# Reshaping an antibody against a taro lectin

A tyrosine on one strand of mannose-specific lectin 1 from Colocasia esculenta was the landmark of this site. Around it, the bulb-type lectin domain offered valines, a histidine and a glutamate on strands, and aspartates and asparagines in loops.

The target sequence was: TNYLLSGQTLETEGHLKNGDFDLVMQDDCNLVLYNGNWQSNTANKGRDCKLTLTDHGELVINNGDGSTVWRSGAQSVKGDYAAVVHPEGRLVVFSPSVFKIDPSVP

The starting antibody Fv was: VH: EVQLVQSGAEVKKPGSSVKVSCKASGYTYKNTVISWVRQAPGQGLEWMGEIIIAYGTAYYAQKFQGRVTITADESTSTAYMELSSLRSEDTAVYYCARVSKVLLAFTYWGQGTLVTVSS VL: NFMLTQPHSVSESPGKTVTISCTRSSGSISSSSLQWYQQRPGSAPTTVIYRGSYRPSGVPDRFSGSIDSSSNSASLTISGLKTEDEADYYCQSYDDSVRTFVFGGGTKLTVL

A model of the two together, with the target as the first chain:
Amino acid sequence: TNYLLSGQTLETEGHLKNGDFDLVMQDDCNLVLYNGNWQSNTANKGRDCKLTLTDHGELVINNGDGSTVWRSGAQSVKGDYAAVVHPEGRLVVFSPSVFKIDPSVP
Amino acid sequence: EVQLVQSGAEVKKPGSSVKVSCKASGYTYKNTVISWVRQAPGQGLEWMGEIIIAYGTAYYAQKFQGRVTITADESTSTAYMELSSLRSEDTAVYYCARVSKVLLAFTYWGQGTLVTVSS
Amino acid sequence: NFMLTQPHSVSESPGKTVTISCTRSSGSISSSSLQWYQQRPGSAPTTVIYRGSYRPSGVPDRFSGSIDSSSNSASLTISGLKTEDEADYYCQSYDDSVRTFVFGGGTKLTVL
Repeated sequence: TNYLLSGQTLETEGHLKNGDFDLVMQDDCNLVLYNGNWQSNTANKGRDCKLTLTDHGELVINNGDGSTVWRSGAQSVKGDYAAVVHPEGRLVVFSPSVFKIDPSVP
Repeated sequence: EVQLVQSGAEVKKPGSSVKVSCKASGYTYKNTVISWVRQAPGQGLEWMGEIIIAYGTAYYAQKFQGRVTITADESTSTAYMELSSLRSEDTAVYYCARVSKVLLAFTYWGQGTLVTVSS
Repeated sequence: NFMLTQPHSVSESPGKTVTISCTRSSGSISSSSLQWYQQRPGSAPTTVIYRGSYRPSGVPDRFSGSIDSSSNSASLTISGLKTEDEADYYCQSYDDSVRTFVFGGGTKLTVL
């Protein structure tokens, strides 16, 4: 799997992979994009850390107790978002703003 | 931080068994994996086997098949390693270690338990 | 089934650079599971390099790791040697075919 949808959680030891690029939510609480030259620099900042994408497009690392360890900082309007490990080795948060079918709307 | 605390040193006679415990402190998260690694005096590290605590599923190195039993108690986040039919060659420090299955690595180590087998 | 071969011992003077090799006997060496552990006397191992070349938080940048596919080997390089670096060093990989972790035989580093 190369994506995380808003409201979903990447658990400890979970990863998103596209080709050689591997984003890992490590058990030391560091989020590392292998072969993409990026990390959150949160090693040992928490335990049982998990990565969540909010409905405002922000990536957040939470400690197992629920407290925040790290946030991407960029946010936008409430909506449905996807964080994607791009084939070119970037982690990008996309807004799915083009088309939506909502069964709760008559 | 994850901390692994092992039971204390043991002195055993040949032919007996030993059971070493390894308690993981902190949060239990799914698919926690604990390996057992031993080191005889002056020797290198030797992987014995591992267990997925939540499922109780154990995997063993072929050398130890039939002599080692690895178990877990999920409610206490504790893994156990029992080695039977002890011989003097089993004298070693026995370590538990937290495994990252995505990195295929040992990320945290217990303090080690010295097991001495002497007649 | 493969083995990881390390020199039994290496020595070098403080301030100098040492390289410890780890050669895989069959199949291709891969950074996807290639770790280096330091073990000081009386202590549990600790990670100094993982996934071939990454340093855990708190490990000095004078520790580095590399993979040489042509020689099917990994190297741990320690520059600016300090007496506190005197320890045993182990490489480790994973054998998918038999679901087994594999350690090198270990290298005793002496800093004279």

Every structure and change in binding described here came from computational prediction, with nothing measured. Each step was made on the best design so far, the incumbent, and compared with it. Positions were numbered sequentially along each chain, without an antibody numbering scheme.

## Step 1: heavy G to E at position 26, light Y to L at position 54

Heavy G26 grazed target R47, while light Y54, in CDR-L2, rested against the landmark, target Y34. Replacing both brought a predicted loss. The complex could not be placed reliably, and neither substitution could be blamed alone.

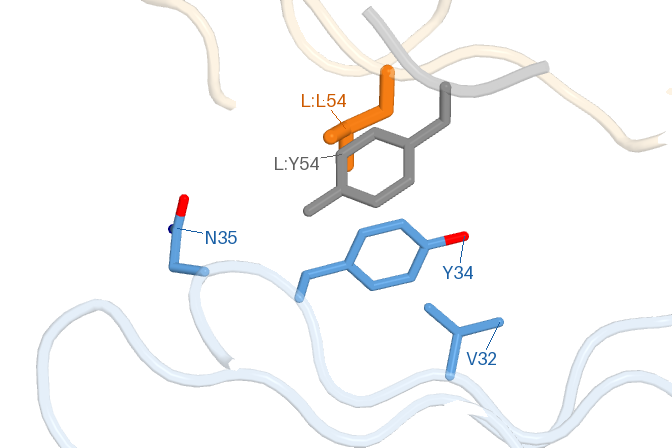
Light Y to L at position 54 is shown with target V32, Y34 and N35, with the old side chain gray, the new one orange and the target blue. Each close-up shows one of several predicted models, with close polar atoms joined by dashes; a bond that most other predictions lack is treated as absent in the text.

## Step 2: heavy Y to K at position 27

The ring of heavy Y27, in CDR-H1, lay against target R47 and D48. With lysine there, the design ranked worse. No dependable structure emerged, so lost ring packing was only a possible explanation.

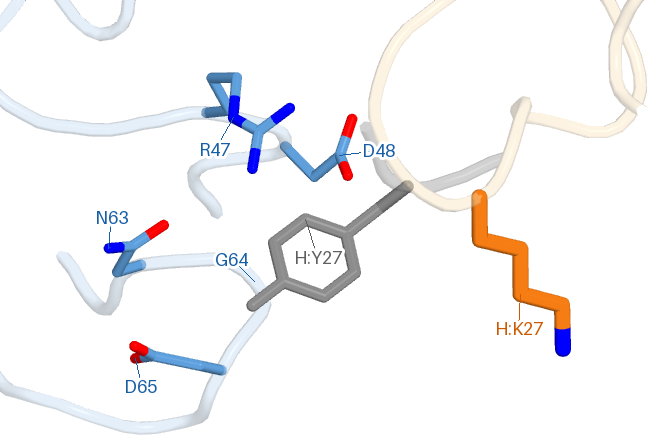
Heavy Y to K at position 27 appears with target R47, D48, N63, G64 and D65.

## Step 3: heavy Y to N at position 108

Heavy Y108, in CDR-H3, only brushed target D27, D28 and N44. The modelled interaction got weaker with asparagine. The resulting arrangement was uncertain, and those faint original contacts did not explain the loss.

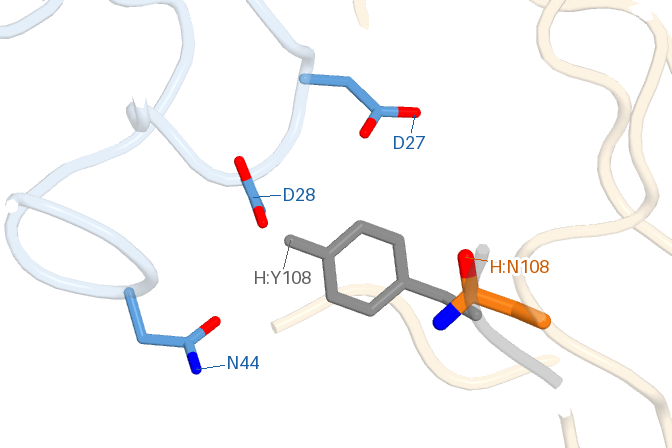
Heavy Y to N at position 108 is drawn with target D27, D28 and N44.

## Step 4: heavy Y to S at position 29, heavy K to R at position 101

Heavy Y29 leaned on target T12 and D27, and heavy K101 made a backbone hydrogen bond to target E13. The pair ranked about level with the incumbent, which stayed. Serine merely skimmed target D48, while arginine kept the backbone bond, which needs no particular side chain. New contacts elsewhere, including a hydrogen bond from heavy Y108 to target N44, may have offset the lost packing.

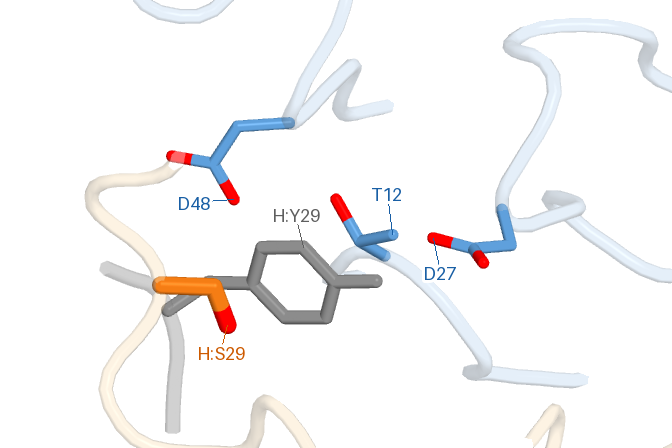
Heavy Y to S at position 29 appears with target T12, D27 and D48.

## Step 5: heavy L to F at position 103

Heavy L103 sat against target Y34. Phenylalanine produced a predicted loss and left no trustworthy binding geometry. Perhaps the larger, rigid ring could not fit where leucine had.

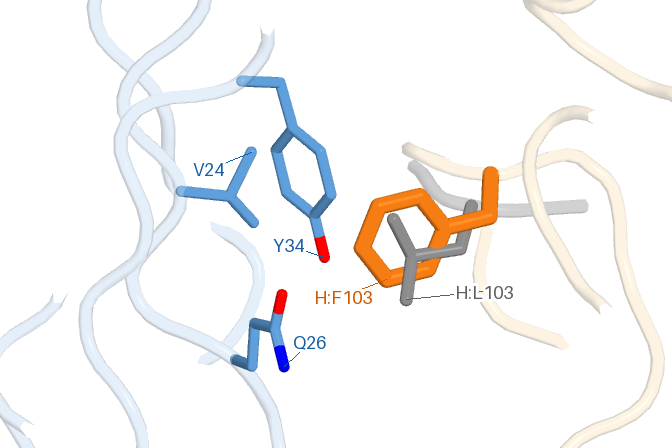
Heavy L to F at position 103 is shown with target V24, Q26 and Y34.

## Step 6: heavy V to A at position 99

Heavy V99, in CDR-H3, had no lasting contact with the target. Trimming it left the ranking essentially unchanged, and valine was retained. Alanine made no steady contact either, and additions elsewhere, such as heavy L103 against target Q26, brought no net advantage.

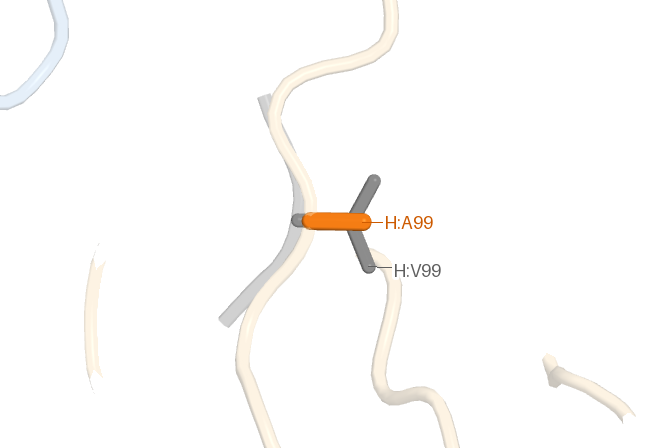
Heavy V to A at position 99 is shown with no target residue near enough to draw.

## Step 7: light S to N at position 57

Light S57, in CDR-L2, lay just within reach of target A43 and N44. Asparagine made no appreciable difference to the prediction and was set aside. It touched the same loop just as faintly.

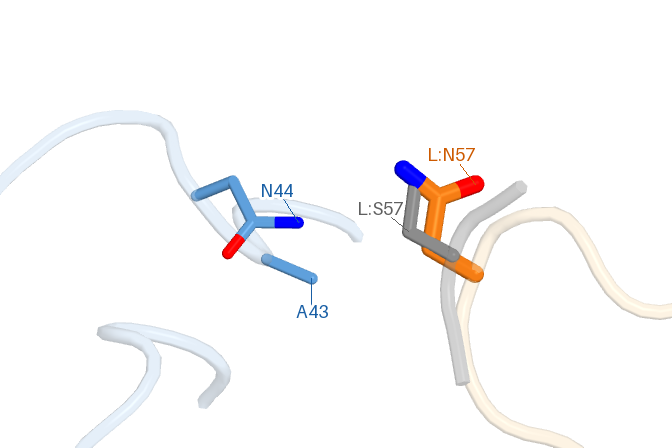
Light S to N at position 57 appears with target A43 and N44.

## Step 8: light S to W at position 57

The same serine, grazing target A43 and N44, next became tryptophan. This gave a predicted gain, and the design became the incumbent. Light W57 packed against target A43, suggesting that a broad ring could cover surface that the small polar side chains hardly reached.

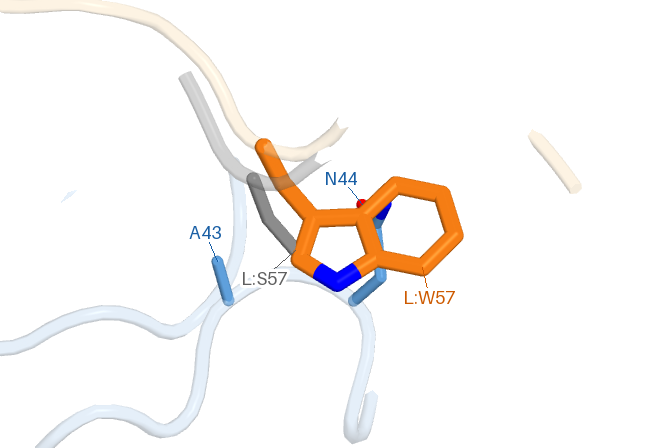
Light S to W at position 57 appears with target A43 and N44.

## Step 9: light Y to T at position 54

With light W57 carried forward, threonine replaced the light Y54 ring that lay on target Y34. The ranking held roughly steady, and the incumbent remained. Threonine still packed against that tyrosine while heavy CDR-H1 contacts shifted, so a ring seemed dispensable in this background.

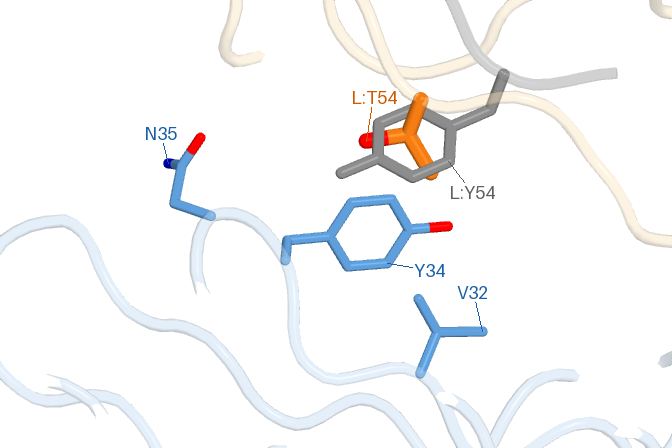
Light Y to T at position 54 is drawn with target V32, Y34 and N35.

## Step 10: heavy Y to H at position 29, heavy T to R at position 107

Heavy Y29 rested on target T12, E13 and D27, while heavy T107 touched and hydrogen-bonded to target D27. The modelled interaction got much stronger, and both substitutions entered the incumbent.

Histidine kept only the packing on target T12. Arginine lay against target D27 and formed salt bridges with it and D28, and light Y50 gained a hydrogen bond to target Y34. A long, positive side chain reaching adjacent carboxylates offered a plausible explanation, although this step did not separate the substitutions.

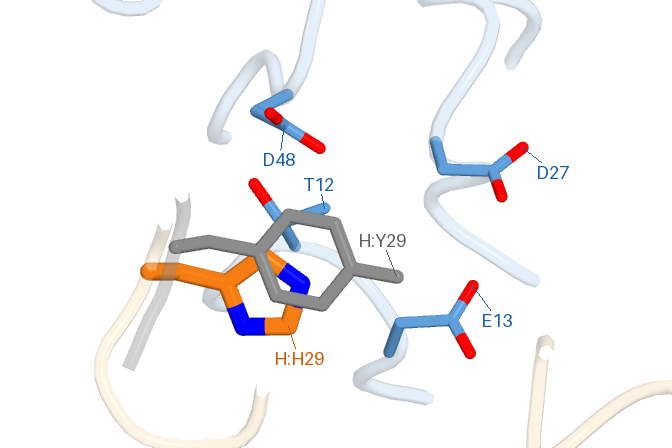
Heavy Y to H at position 29 is shown with target T12, E13, D27 and D48.

## Step 11: heavy V to L at position 99

In the new incumbent, heavy V99 lightly touched target E13. Leucine ranked worse. Its own contact stayed marginal, but light Y50 lost a hydrogen bond to target Q26, and light W57 lost packing on target N44. Since alanine had been tolerated earlier, extra bulk may have nudged the surrounding loops.

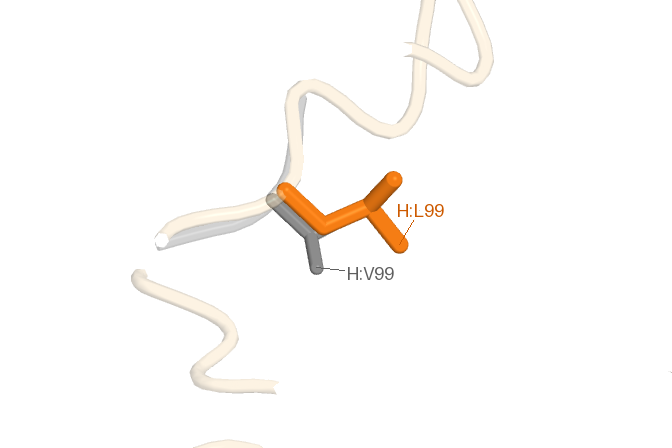
Heavy V to L at position 99 is shown with no target residue close enough to include.

## Step 12: light Y to S at position 54

Light Y54, still against target Y34, was shortened to serine. A predicted loss followed. Serine maintained the contact, but light Y50 lost its hydrogen bonds to target Q26 and Y34. Serine may have been too small to support the local arrangement as tyrosine or threonine could.

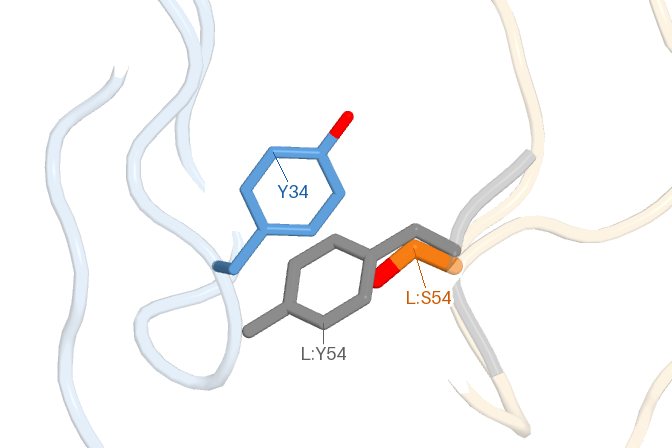
Light Y to S at position 54 appears with target Y34, the old binder laid onto the new pose.

## Step 13: heavy Y to K at position 27

By now heavy Y27 only skirted target D48 and G64. Lysine again weakened the modelled interaction. It scarcely reached target D48, and the backbone bond from heavy K101 to target E13 disappeared. Merely putting a positive charge near an aspartate was apparently not enough.

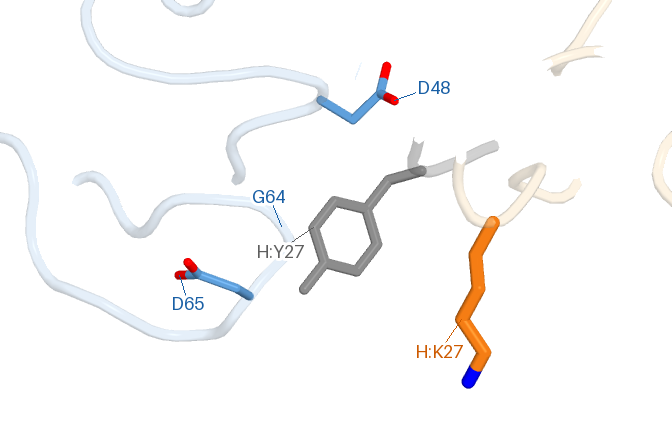
Heavy Y to K at position 27 is drawn with target D48, G64 and D65.

## Step 14: heavy S to K at position 100

Heavy S100 hydrogen-bonded to target E13. With lysine, the predicted loss was large, and the antibody had no reliable placement. The position probably suited a short hydrogen-bonding group, with too little room for lysine despite its complementary charge.

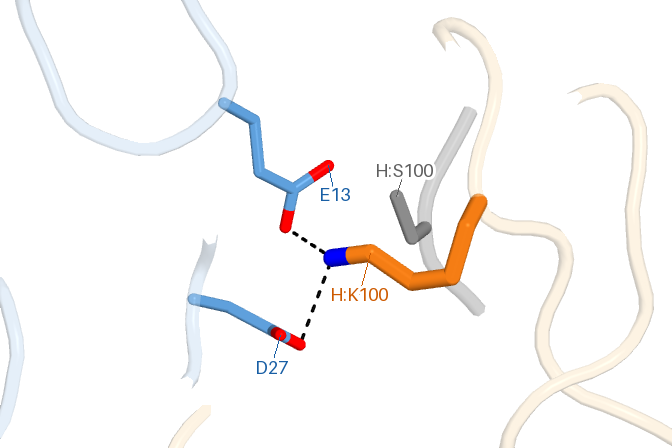
Heavy S to K at position 100 appears with target E13 and D27.

## Step 15: light Y to F at position 54

This substitution removed only the hydroxyl from light Y54, the neighbor of target Y34. The design ranked far worse. The ring still packed there, but light Y50 lost its bond to target Q26, and heavy R107 moved its packing from target D27 to D28. A preference for a hydroxyl plus some bulk would fit all the variants tried here, though no contact of that hydroxyl accounted for it.

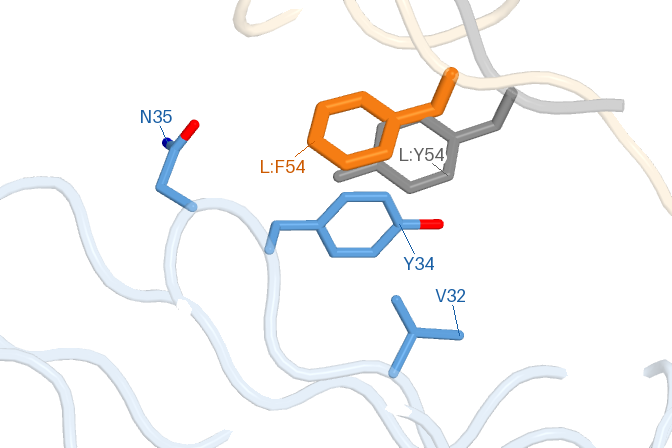
Light Y to F at position 54 is shown with target V32, Y34 and N35.

## Step 16: light R to Y at position 51

Light R51 formed a salt bridge with target D22 and lay against target Y34. Tyrosine yielded a slight predicted gain and was carried forward. It kept the packing without the salt bridge, and light Y50 lost its hydrogen bond to target Y34. Contact between rings may have compensated, but the contacts did not clearly explain the gain.

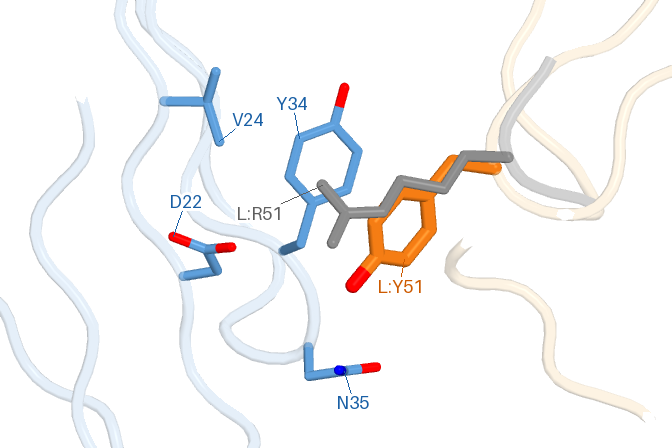
Light R to Y at position 51 appears with target D22, V24, Y34 and N35.

## Step 17: heavy T to N at position 28, heavy R to H at position 107

Heavy T28 brushed target D48, while heavy R107 bridged target D27 and D28. Together, the substitutions made the modelled interaction much weaker. Asparagine found no steady partner, and histidine touched target D28 without either salt bridge. Histidine's shorter reach and usually neutral charge were the likely cause, although a cost from asparagine could not be excluded.

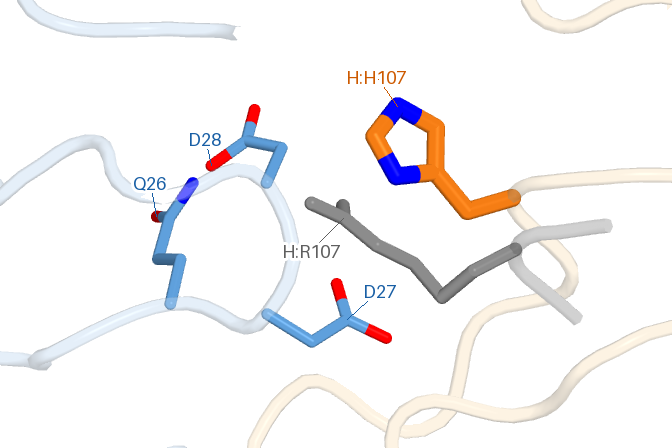
Heavy R to H at position 107 is drawn with target Q26, D27 and D28.

## The final design and what the predictions favored

The best design came from step 16 and carried heavy H29 and R107 with light Y51 and W57. It ranked far better than the start, and its interface was predicted with moderate confidence.

Its sequence was: VH: EVQLVQSGAEVKKPGSSVKVSCKASGYTHKNTVISWVRQAPGQGLEWMGEIIIAYGTAYYAQKFQGRVTITADESTSTAYMELSSLRSEDTAVYYCARVSKVLLAFRYWGQGTLVTVSS VL: NFMLTQPHSVSESPGKTVTISCTRSSGSISSSSLQWYQQRPGSAPTTVIYYGSYRPWGVPDRFSGSIDSSSNSASLTISGLKTEDEADYYCQSYDDSVRTFVFGGGTKLTVL

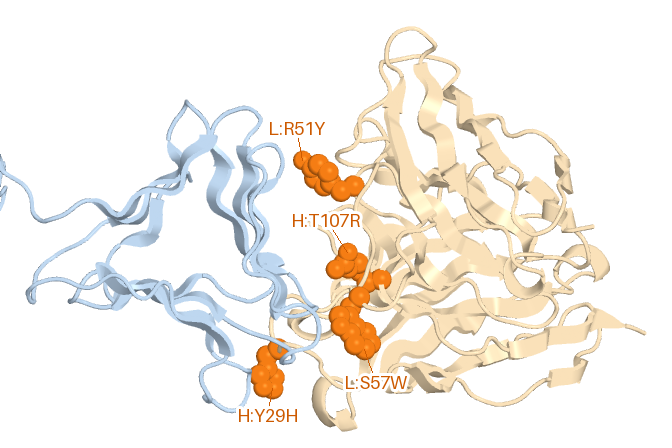
The whole final complex is shown with the target pale blue, the binder pale orange and the side chains that differ from the start as orange spheres.

In the heavy chain, the predictions favored positive charge where it could reach the acidic loops: R107 at target D27 and D28, and R98 at target D48. Heavy H29 arrived with R107, so its own contribution remained unknown. Target E13 was best met by small, polar heavy S100 and the backbone of heavy K101. Aliphatic side chains covered the strands, with heavy V102 on target E13, H15 and V24, and heavy L103 on target Q26 and Y34.

In the light chain, the predictions favored aromatics: Y51 and Y54 against target Y34, Y50 hydrogen-bonded to target Q26, and W57 across target A43 and N44.

They argued against lysine at heavy 27 or 100, extra bulk at heavy 99 or 103, asparagine at heavy 108, serine or phenylalanine at light 54 and, probably, giving up the arginine at heavy 107.